Mutations in an antibody Fv directed at autophagy-related protein 8

The site on autophagy-related protein 8 from Dictyostelium discoideum posed a problem of mixed chemistry: its hydrophobic side chains lay among lysines, arginines and carboxylates, so a binder had to cover nonpolar surface while accommodating the neighbouring charges. All structures and binding outcomes described here were computed, with no measurements behind them.

Target sequence: MVHVSSFKNDHPLDKRREVAERIRSKYLDRIPVIVEKAPRSDAPDIDKKKYLVPADITVGKFVYEIRKHMTKVSAEKAIYLFVNNTIPPTAALISQIYERYKDEDGFLYITYSGENTFG

Starting Fv: VH: QVQLVQSGAEVKKPGASVKVSCKASGYTFTYYSMNWVRQATGQGLEWMGWIIVDLGFTGYAQKFQGRVTMTRNTSISTAYMELSSLRSEDTAVYYCARIDFVRGAKWDDYWGQGTTVTVSS VL: QSVLTQPPSVSAAPGQKVTISCSGSSSIIGRYSMSWYQQLPGTAPKLLIYDNNKRPSGIPDRFSGSKSGTSATLGITGLQTGDEADYYCGTFGPGFYLPLVFGGGTKLTVL

Here is the predicted structure of the unmutated complex.
């Protein structure tokens, strides 16, 4: 069974689509992103899961922003982002990731883990 | 029609927290975002952050990151702004405001009456 | 610290015209819609102009807005003593959360 985002479980499709459309129509150069911890990961929790990400930011810069919202993470702890069960290149723009992997509801879903495998 | 009514003035000591409320009426609360803007005496407007009410998206100005929390209670159409670790320079009038527009639509803004927060020892 | 720069004050006589400038970088002013706010003494700010040059309901057409390059301009014709106020330009700034950015404000004195 494919893991379903807790955000998707908490909010019906019509609501998610309406909100994403409103965000995109108002803020054309921002990408609505949901960041959640991978199932069974021992990575630290984050205190912010909902982002409006500048379209011209790289995956690497976004990892840095996500880490700011983690409680008690050491600088040496590796954090991996997954989109559609693959690790995107750190140099890729979030806009490129969005165009390829956006959900039908208009959000981009990203999972993070302390391990470089998604499971 | 549209009204934003804020909680009353507060006097606080340095190091304390303040929580300002903003009750909305006359529109569908969950369809819009709420901004918080403050203004020290004789100074300009300073944006603090926003909340997209429906799904709880928040964005805070870098200056306030770590000290500000914006929340809402949709059942009573009320937004909240809490600022912690208060300092004397946080003395200001705090406004809630509905100031985002929808492209292609005629737009108006709505501001609360302001809440004076005084931080003094 | 404002990324939007306004003159601190302007003045003109009743019946005259005044313009208030707001300058910034092309990555902000050239990228996003500009708004203008009026703040009468002792009151909350009020939207005068949105989407560069559009007026909300109830704003008379003697208030106008324009944008060119790295600058936006609020124009006020037929000045009245009741126009004496602080005026702020606003737009969205850089950053993850689309911060709303205000200019430093311009005090208009009607002499």
């Amino acid at each position: 069974m494919v893991h379903v985002s807790s955000f998707k479980n908490d909010h019906p499709l019509d609501k998610r689509r309406e909100v994403a459309e409103r965000i995109r129509s108002k803020y054309l150069d921002r990408i609505p992103v949901i960041v959640e911890k991978a199932p069974r990961s021992d990575a630290p929790d984050i205190d912010k899961k909902k982002y409006l990400v500048p379209a011209d930011i790289t995956v690497g810069k976004f990892v840095y922003e996500i880490r700011k919202h983690m409680t008690k993470v050491s600088a040496e702890k590796a954090i991996y982002l997954f989109v559609n069960n693959t690790i995107p290149p750190t140099a890729a723009l979030i806009s490129q990731i969005y165009e390829r992997y956006k959900d039908e509801d208009g959000f981009l879903y990203i999972t993070y883990s302390g391990e470089n495998t998604f499971g | 029609q549209v009204q934003l009514v804020q909680s009353g003035a507060e006097v606080k000591k340095p190091g304390a927290s303040v929580k300002v409320s903003c009750k909305a009426s006359g529109y569908t609360f969950t369809y819009y975002s709420m901004n918080w803007v403050r203004q020290a005496t004789g100074q300009g407007l300073e944006w603090m952050g926003w909340i997209i009410v429906d799904l709880g998206f928040t964005g805070y100005a870098q200056k306030f990151q770590g000290r500000v929390t914006m929340t809402r209670n949709t059942s009573i159409s009320t937004a909240y702004m809490e600022l912690s670790s208060l300092r004397s320079e946080d003395t200001a009038v705090y406004y809630c405001a509905r100031i985002d527009f929808v492209r292609g639509a005629k737009w108006d803004d709505y501001w609360g009456q302001g809440t004076t927060v005084t931080v003094s020892s | 610290q404002s990324v939007l720069t306004q003159p601190p004050s302007v003045s003109a006589a009743p019946g005259q015209k005044v313009t208030i400038s707001c300058s910034g970088s092309s990555s902000i002013i050239g990228r996003y819609s500009m708004s203008w706010y009026q703040q009468l003494p002792g009151t909350a700010p009020k939207l005068l102009i949105y989407d560069n040059n559009k007026r909300p309901s109830g704003i008379p057409d003697r208030f106008s807005g324009s944008k060119s390059g790295t600058s936006a301009t609020l124009g006020i014709t037929g000045l009245q003593t009741g126009d004496e106020a602080d005026y702020y330009c606003g737009t969205f700034g850089p950053g993850f959360y689309l911060p709303l950015v205000f200019g430093g404000g311009t005090k208009l004195t009607v002499l």

Binder residues carry the prefix H: (heavy chain) or L: (light chain), and target residues have none. Numbering is sequential along each chain and follows no antibody scheme.

In the starting model, H:L55 and H:F57 of CDR-H2 occupied a patch around F7, while L:F96 of CDR-L3 rested against V53, P54, F62 and E65. Salt bridges joined H:D54 to K15, H:D100 to K26 and L:R31 to D29. Each variant was built on the best design so far, and its mutations were kept only where stated.

1. In the L:F92L/L:Y97I variant, predicted binding was about as strong as in the starting design. In CDR-L3, L:Y97 had leaned on K48 and hydrogen-bonded to E65 and H69, whereas isoleucine lay along the strand from Y51 to P54 and against E65. Neither residue at L:92 made steady contact. The new nonpolar packing may have offset the lost hydrogen bonds, which included one from H:T58 to K48.

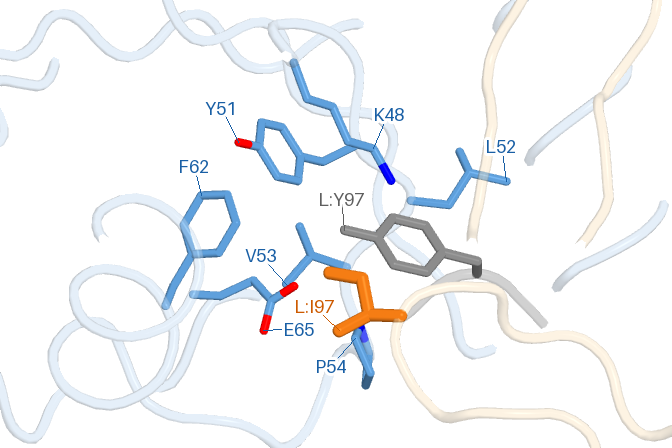
L:Y97I near K48, Y51 to P54 and E65, with the old side chain gray, the new one orange and target residues blue. The close-ups each come from a single predicted structure, whose polar contacts are dashed; the description keeps to bonds found in a majority of the models.

2. H:L55F/H:G56A left predicted binding essentially unchanged. Phenylalanine retained the leucine's contacts with F7, H11 and V19 and its backbone hydrogen bond to K50, and also reached K15, R16 and F107. H:A56, like the glycine, only grazed K50. The H:D54 salt bridge to K15 and an H:T58 hydrogen bond to K48 disappeared, possibly cancelling the benefit of the larger ring.

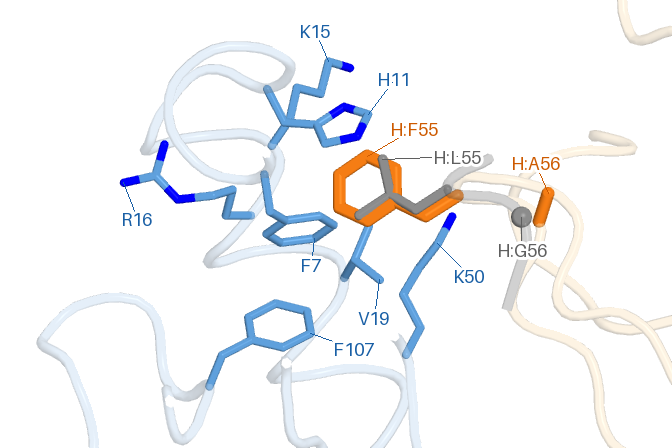
H:L55F/H:G56A with F7, H11, K15, R16, V19, K50 and F107.

3. L:F92W/L:F96M came out roughly level with the starting design in the predictions. Methionine preserved the phenylalanine's packing against V53, F62 and E65 and exchanged P54 for Y51, while L:92 still had no stable partner. A flexible hydrophobic side chain apparently could stand in for the ring on this patch.

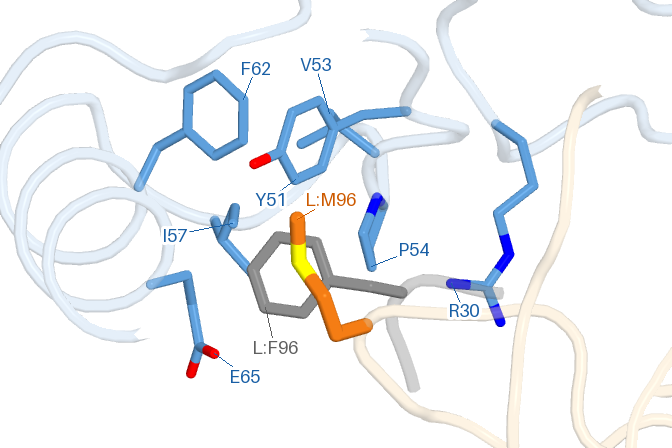
L:F96M with Y51, V53, P54, F62 and E65.

4. After H:F57E/L:Y97L, the binder showed a large loss in predicted affinity. The complex could not be placed reliably, so the new contacts were unknown. H:F57 had been surrounded by F7, I34, K50 and F107, a largely nonpolar setting in which burying a carboxylate would probably be costly. Leucine also lacked the hydroxyl that L:Y97 offered to E65 and H69, and the two effects could not be separated.

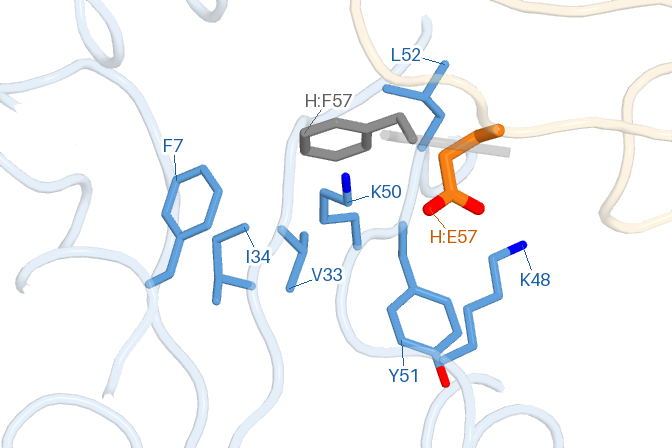
H:F57E with F7, I34, K50 and neighbouring target residues.

5. For H:D100V/L:F96G, the computed consequence was a loss in binding. Valine in CDR-H3 gave up the salt bridge to K26 and found no replacement. Glycine at L:96 made a backbone hydrogen bond to D56 but had no side chain to cover V53, P54 and F62. Uncovering that hydrophobic surface was a plausible cause, although the lost charge pair may have contributed.

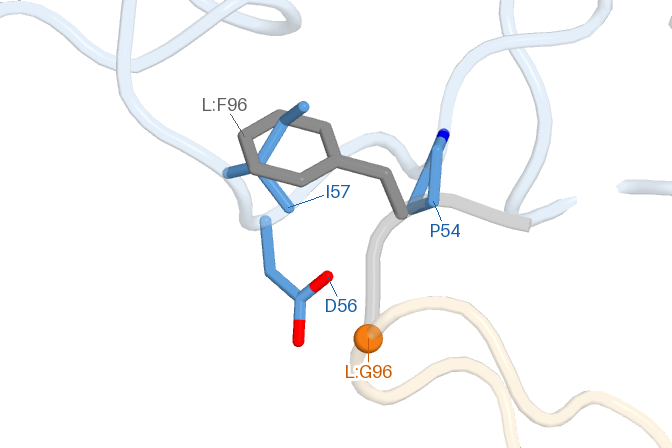
L:F96G near P54, D56 and I57, with the old binder overlaid on the new pose.

6. The H:S33A/L:P94S variant was predicted to engage the target more strongly than the starting design did, and it became the best design so far. In CDR-H1, H:S33 had made no steady contact and alanine only brushed Y27, while L:94 stayed at the fringe of R30. Elsewhere, H:Y31 gained packing against R22, H:F57 against Y51 and L:Y97 against E65, and H:T58 lost a hydrogen bond to K48. The mutated residues' own contacts did not explain the gain, which may have come from resettling of the loops.

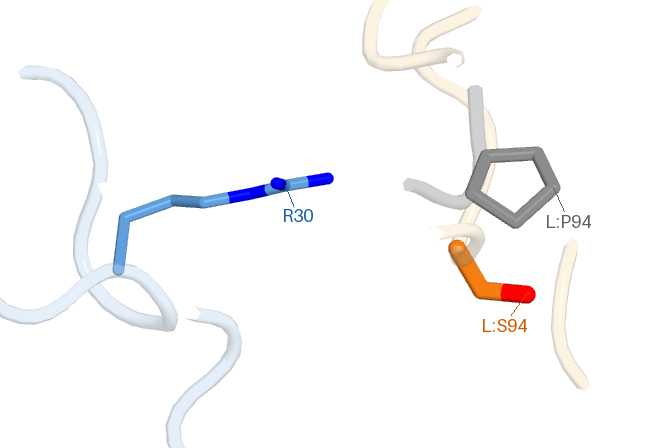
L:P94S beside R30.

7. With H:Y31H/H:L55F, modelled binding was slightly stronger than in the best design so far, and both mutations were kept. Histidine retained the tyrosine's packing against R22, added a hydrogen bond to it and made a backbone hydrogen bond to K26. H:F55 extended the leucine's contacts to R16 and F107. Either the polar bonds or the broader packing could have helped, though H:L55F had brought no net gain in variant 2.

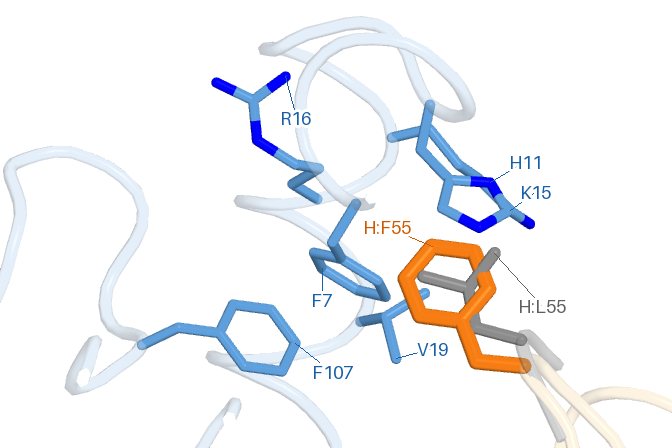
H:L55F among F7, H11, K15, R16, V19 and F107.

8. H:Y32W/H:D100T made little difference to predicted binding. In CDR-H1, tyrosine had skimmed K26, and the larger tryptophan only skimmed K26 and Y27. Threonine lost the hydrogen bond that H:D100 by then made to Y27. New packing of H:A33 against Y27, and of L:F92 against L28 and R30, may have compensated.

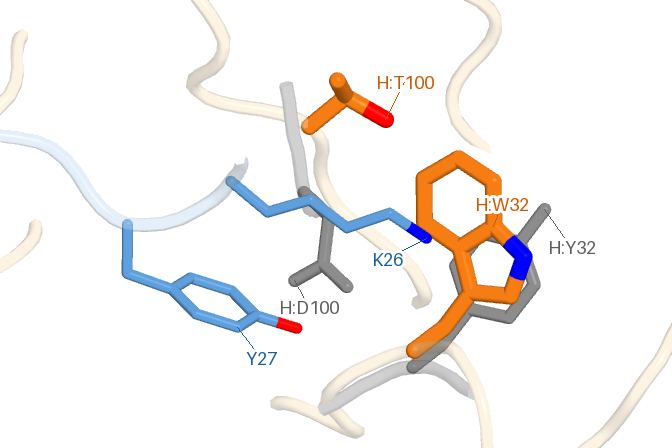
H:Y32W/H:D100T with K26 and Y27.

9. H:F101M/L:Y97I fell behind the best design so far in computed affinity. Both residues at H:101 in CDR-H3 had only marginal contact with K26. Isoleucine at L:97 still rested on E65 but lost the tyrosine's hydrogen bond to it, and the backbone bond between H:H31 and K26 also disappeared. Unlike in variant 1, the isoleucine gained no strand packing, which may have left these polar losses uncompensated.

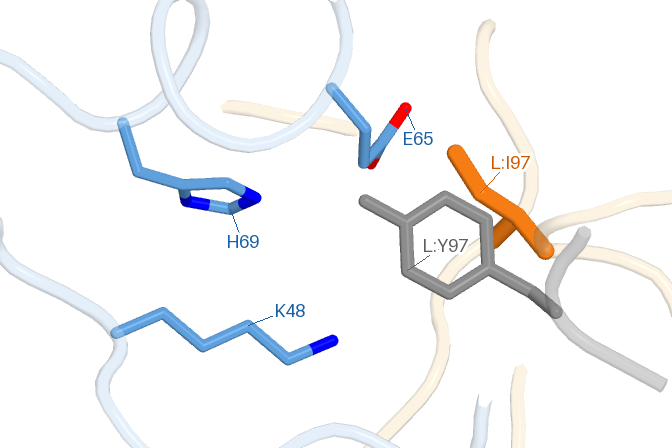
L:Y97I with K48, E65 and H69.

10. After H:F55L/L:Y97I, predicted affinity dropped relative to the best design so far. The return to leucine gave up R16 and F107, and isoleucine lost the tyrosine's hold on E65 without finding another partner. The L:G95 backbone bond to R30 also went. New contacts, including a hydrogen bond from H:Q65 to H69, apparently did not make up for reduced contact in both CDR-H2 and CDR-L3.

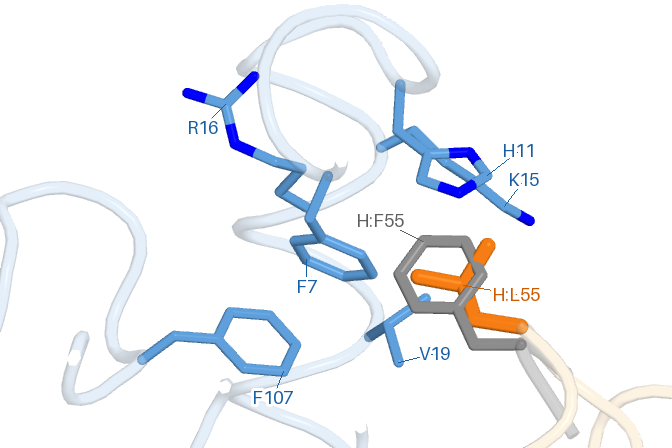
H:F55L among F7, H11, K15, R16, V19 and F107.

11. The modelled effect of H:G56A/H:V102P was a gain in binding, and both mutations were carried forward. H:56 remained at the edge of K50. Proline lost the valine's packing against K26, while the adjacent H:F101 settled onto Y27. Both mutations restrict backbone freedom and may have steadied their loops, although H:G56A had given no net benefit when paired differently in variant 2.

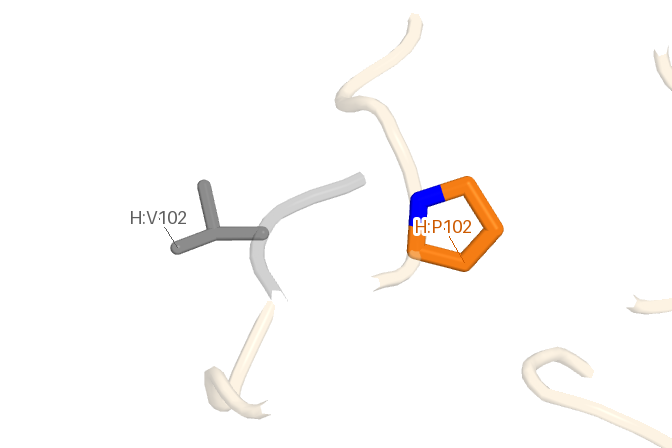
H:V102P with the old binder overlaid on the new pose and no target residue close enough to draw.

12. The H:Y32Q/L:Y32I variant was predicted to engage the target about as strongly as the best design so far did. Glutamine turned a glancing contact with K26 into a hydrogen bond, while isoleucine in CDR-L1 lost the tyrosine's faint contact with D29 and R30. H:T58 and L:Y97 regained contacts with K48, but L:R31 lost a salt bridge to D56 and L:F96 lost packing against I57. These changes appeared to balance.

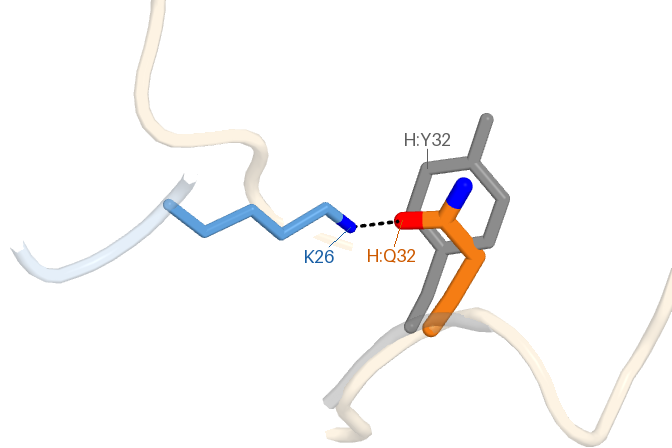
H:Y32Q beside K26.

13. In the H:F101W/L:R31N variant, computed binding was about as strong as in the best design so far. Tryptophan kept the phenylalanine's contact with Y27 but not with K26. Asparagine gave up the arginine's salt bridges to D29 and D56, yet also removed a positive charge from beside R30. That relief, with new hydrogen bonds such as H:R103 to the K26 backbone and L:Y97 to K68, may have offset the losses.

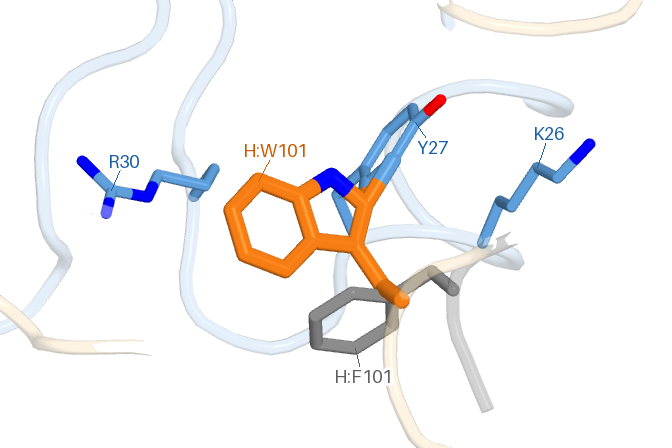
H:F101W with K26, Y27 and R30.

14. H:D100E/H:W107G strengthened predicted binding, and both mutations were kept. Neither CDR-H3 position had steady contact with the target before or after, so direct contacts did not explain the result. H:T58 gained a hydrogen bond to K48 and L:Y97 packed against it, but the same contacts had appeared in variant 12 without a net gain. An indirect effect on loop shape was possible.

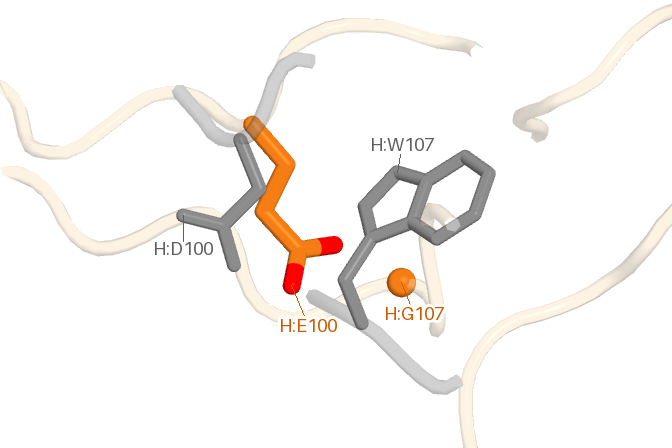
H:D100E/H:W107G, with no target residue close enough to draw.

The best design overall was variant 14, which carried H:Y31H/H:S33A/H:L55F/H:G56A/H:D100E/H:V102P/H:W107G/L:P94S. Its predicted binding was far stronger than that of the starting design, and its interface was modelled with confidence.

Final Fv: VH: QVQLVQSGAEVKKPGASVKVSCKASGYTFTHYAMNWVRQATGQGLEWMGWIIVDFAFTGYAQKFQGRVTMTRNTSISTAYMELSSLRSEDTAVYYCARIEFPRGAKGDDYWGQGTTVTVSS VL: QSVLTQPPSVSAAPGQKVTISCSGSSSIIGRYSMSWYQQLPGTAPKLLIYDNNKRPSGIPDRFSGSKSGTSATLGITGLQTGDEADYYCGTFGSGFYLPLVFGGGTKLTVL

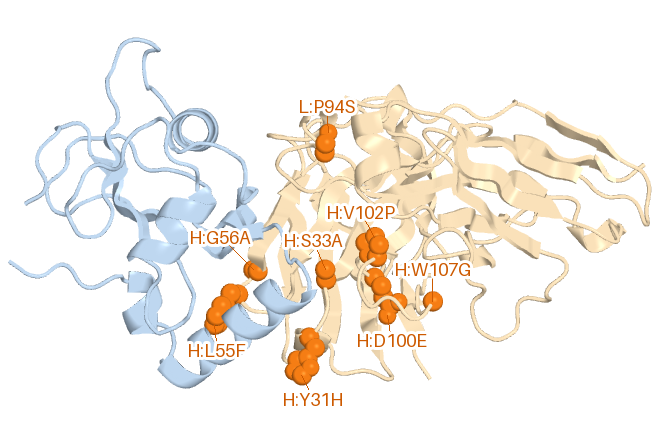
The whole final complex, with the target pale blue, the binder pale orange and side chains that differ from the start as orange spheres.

Because mutations came in pairs, preferences at single positions remained inferences. The predictions favored large hydrophobic side chains on two patches: aromatic H:F55 and H:F57 over the region of F7, V19, I23, L52 and F107, and L:F96 against Y51, V53 and F62, where methionine also seemed acceptable. Around these they favored polar partners for charged residues, with H:H31 at R22, H:D54 at K15 and R22, H:T58 at K48, L:Y97 at E65 and the CDR-L3 backbone at R30. An aromatic H:101 covered Y27, whereas the L:R31 salt bridges appeared replaceable. Gains also accompanied residues with little direct contact, including H:A33, L:S94, H:P102 and H:G107. The changes to avoid, on these predictions, were a charge at H:57, removal of the side chain at L:96 and, less certainly, an aliphatic replacement for L:Y97 that gave up hydrogen bonding without adding packing.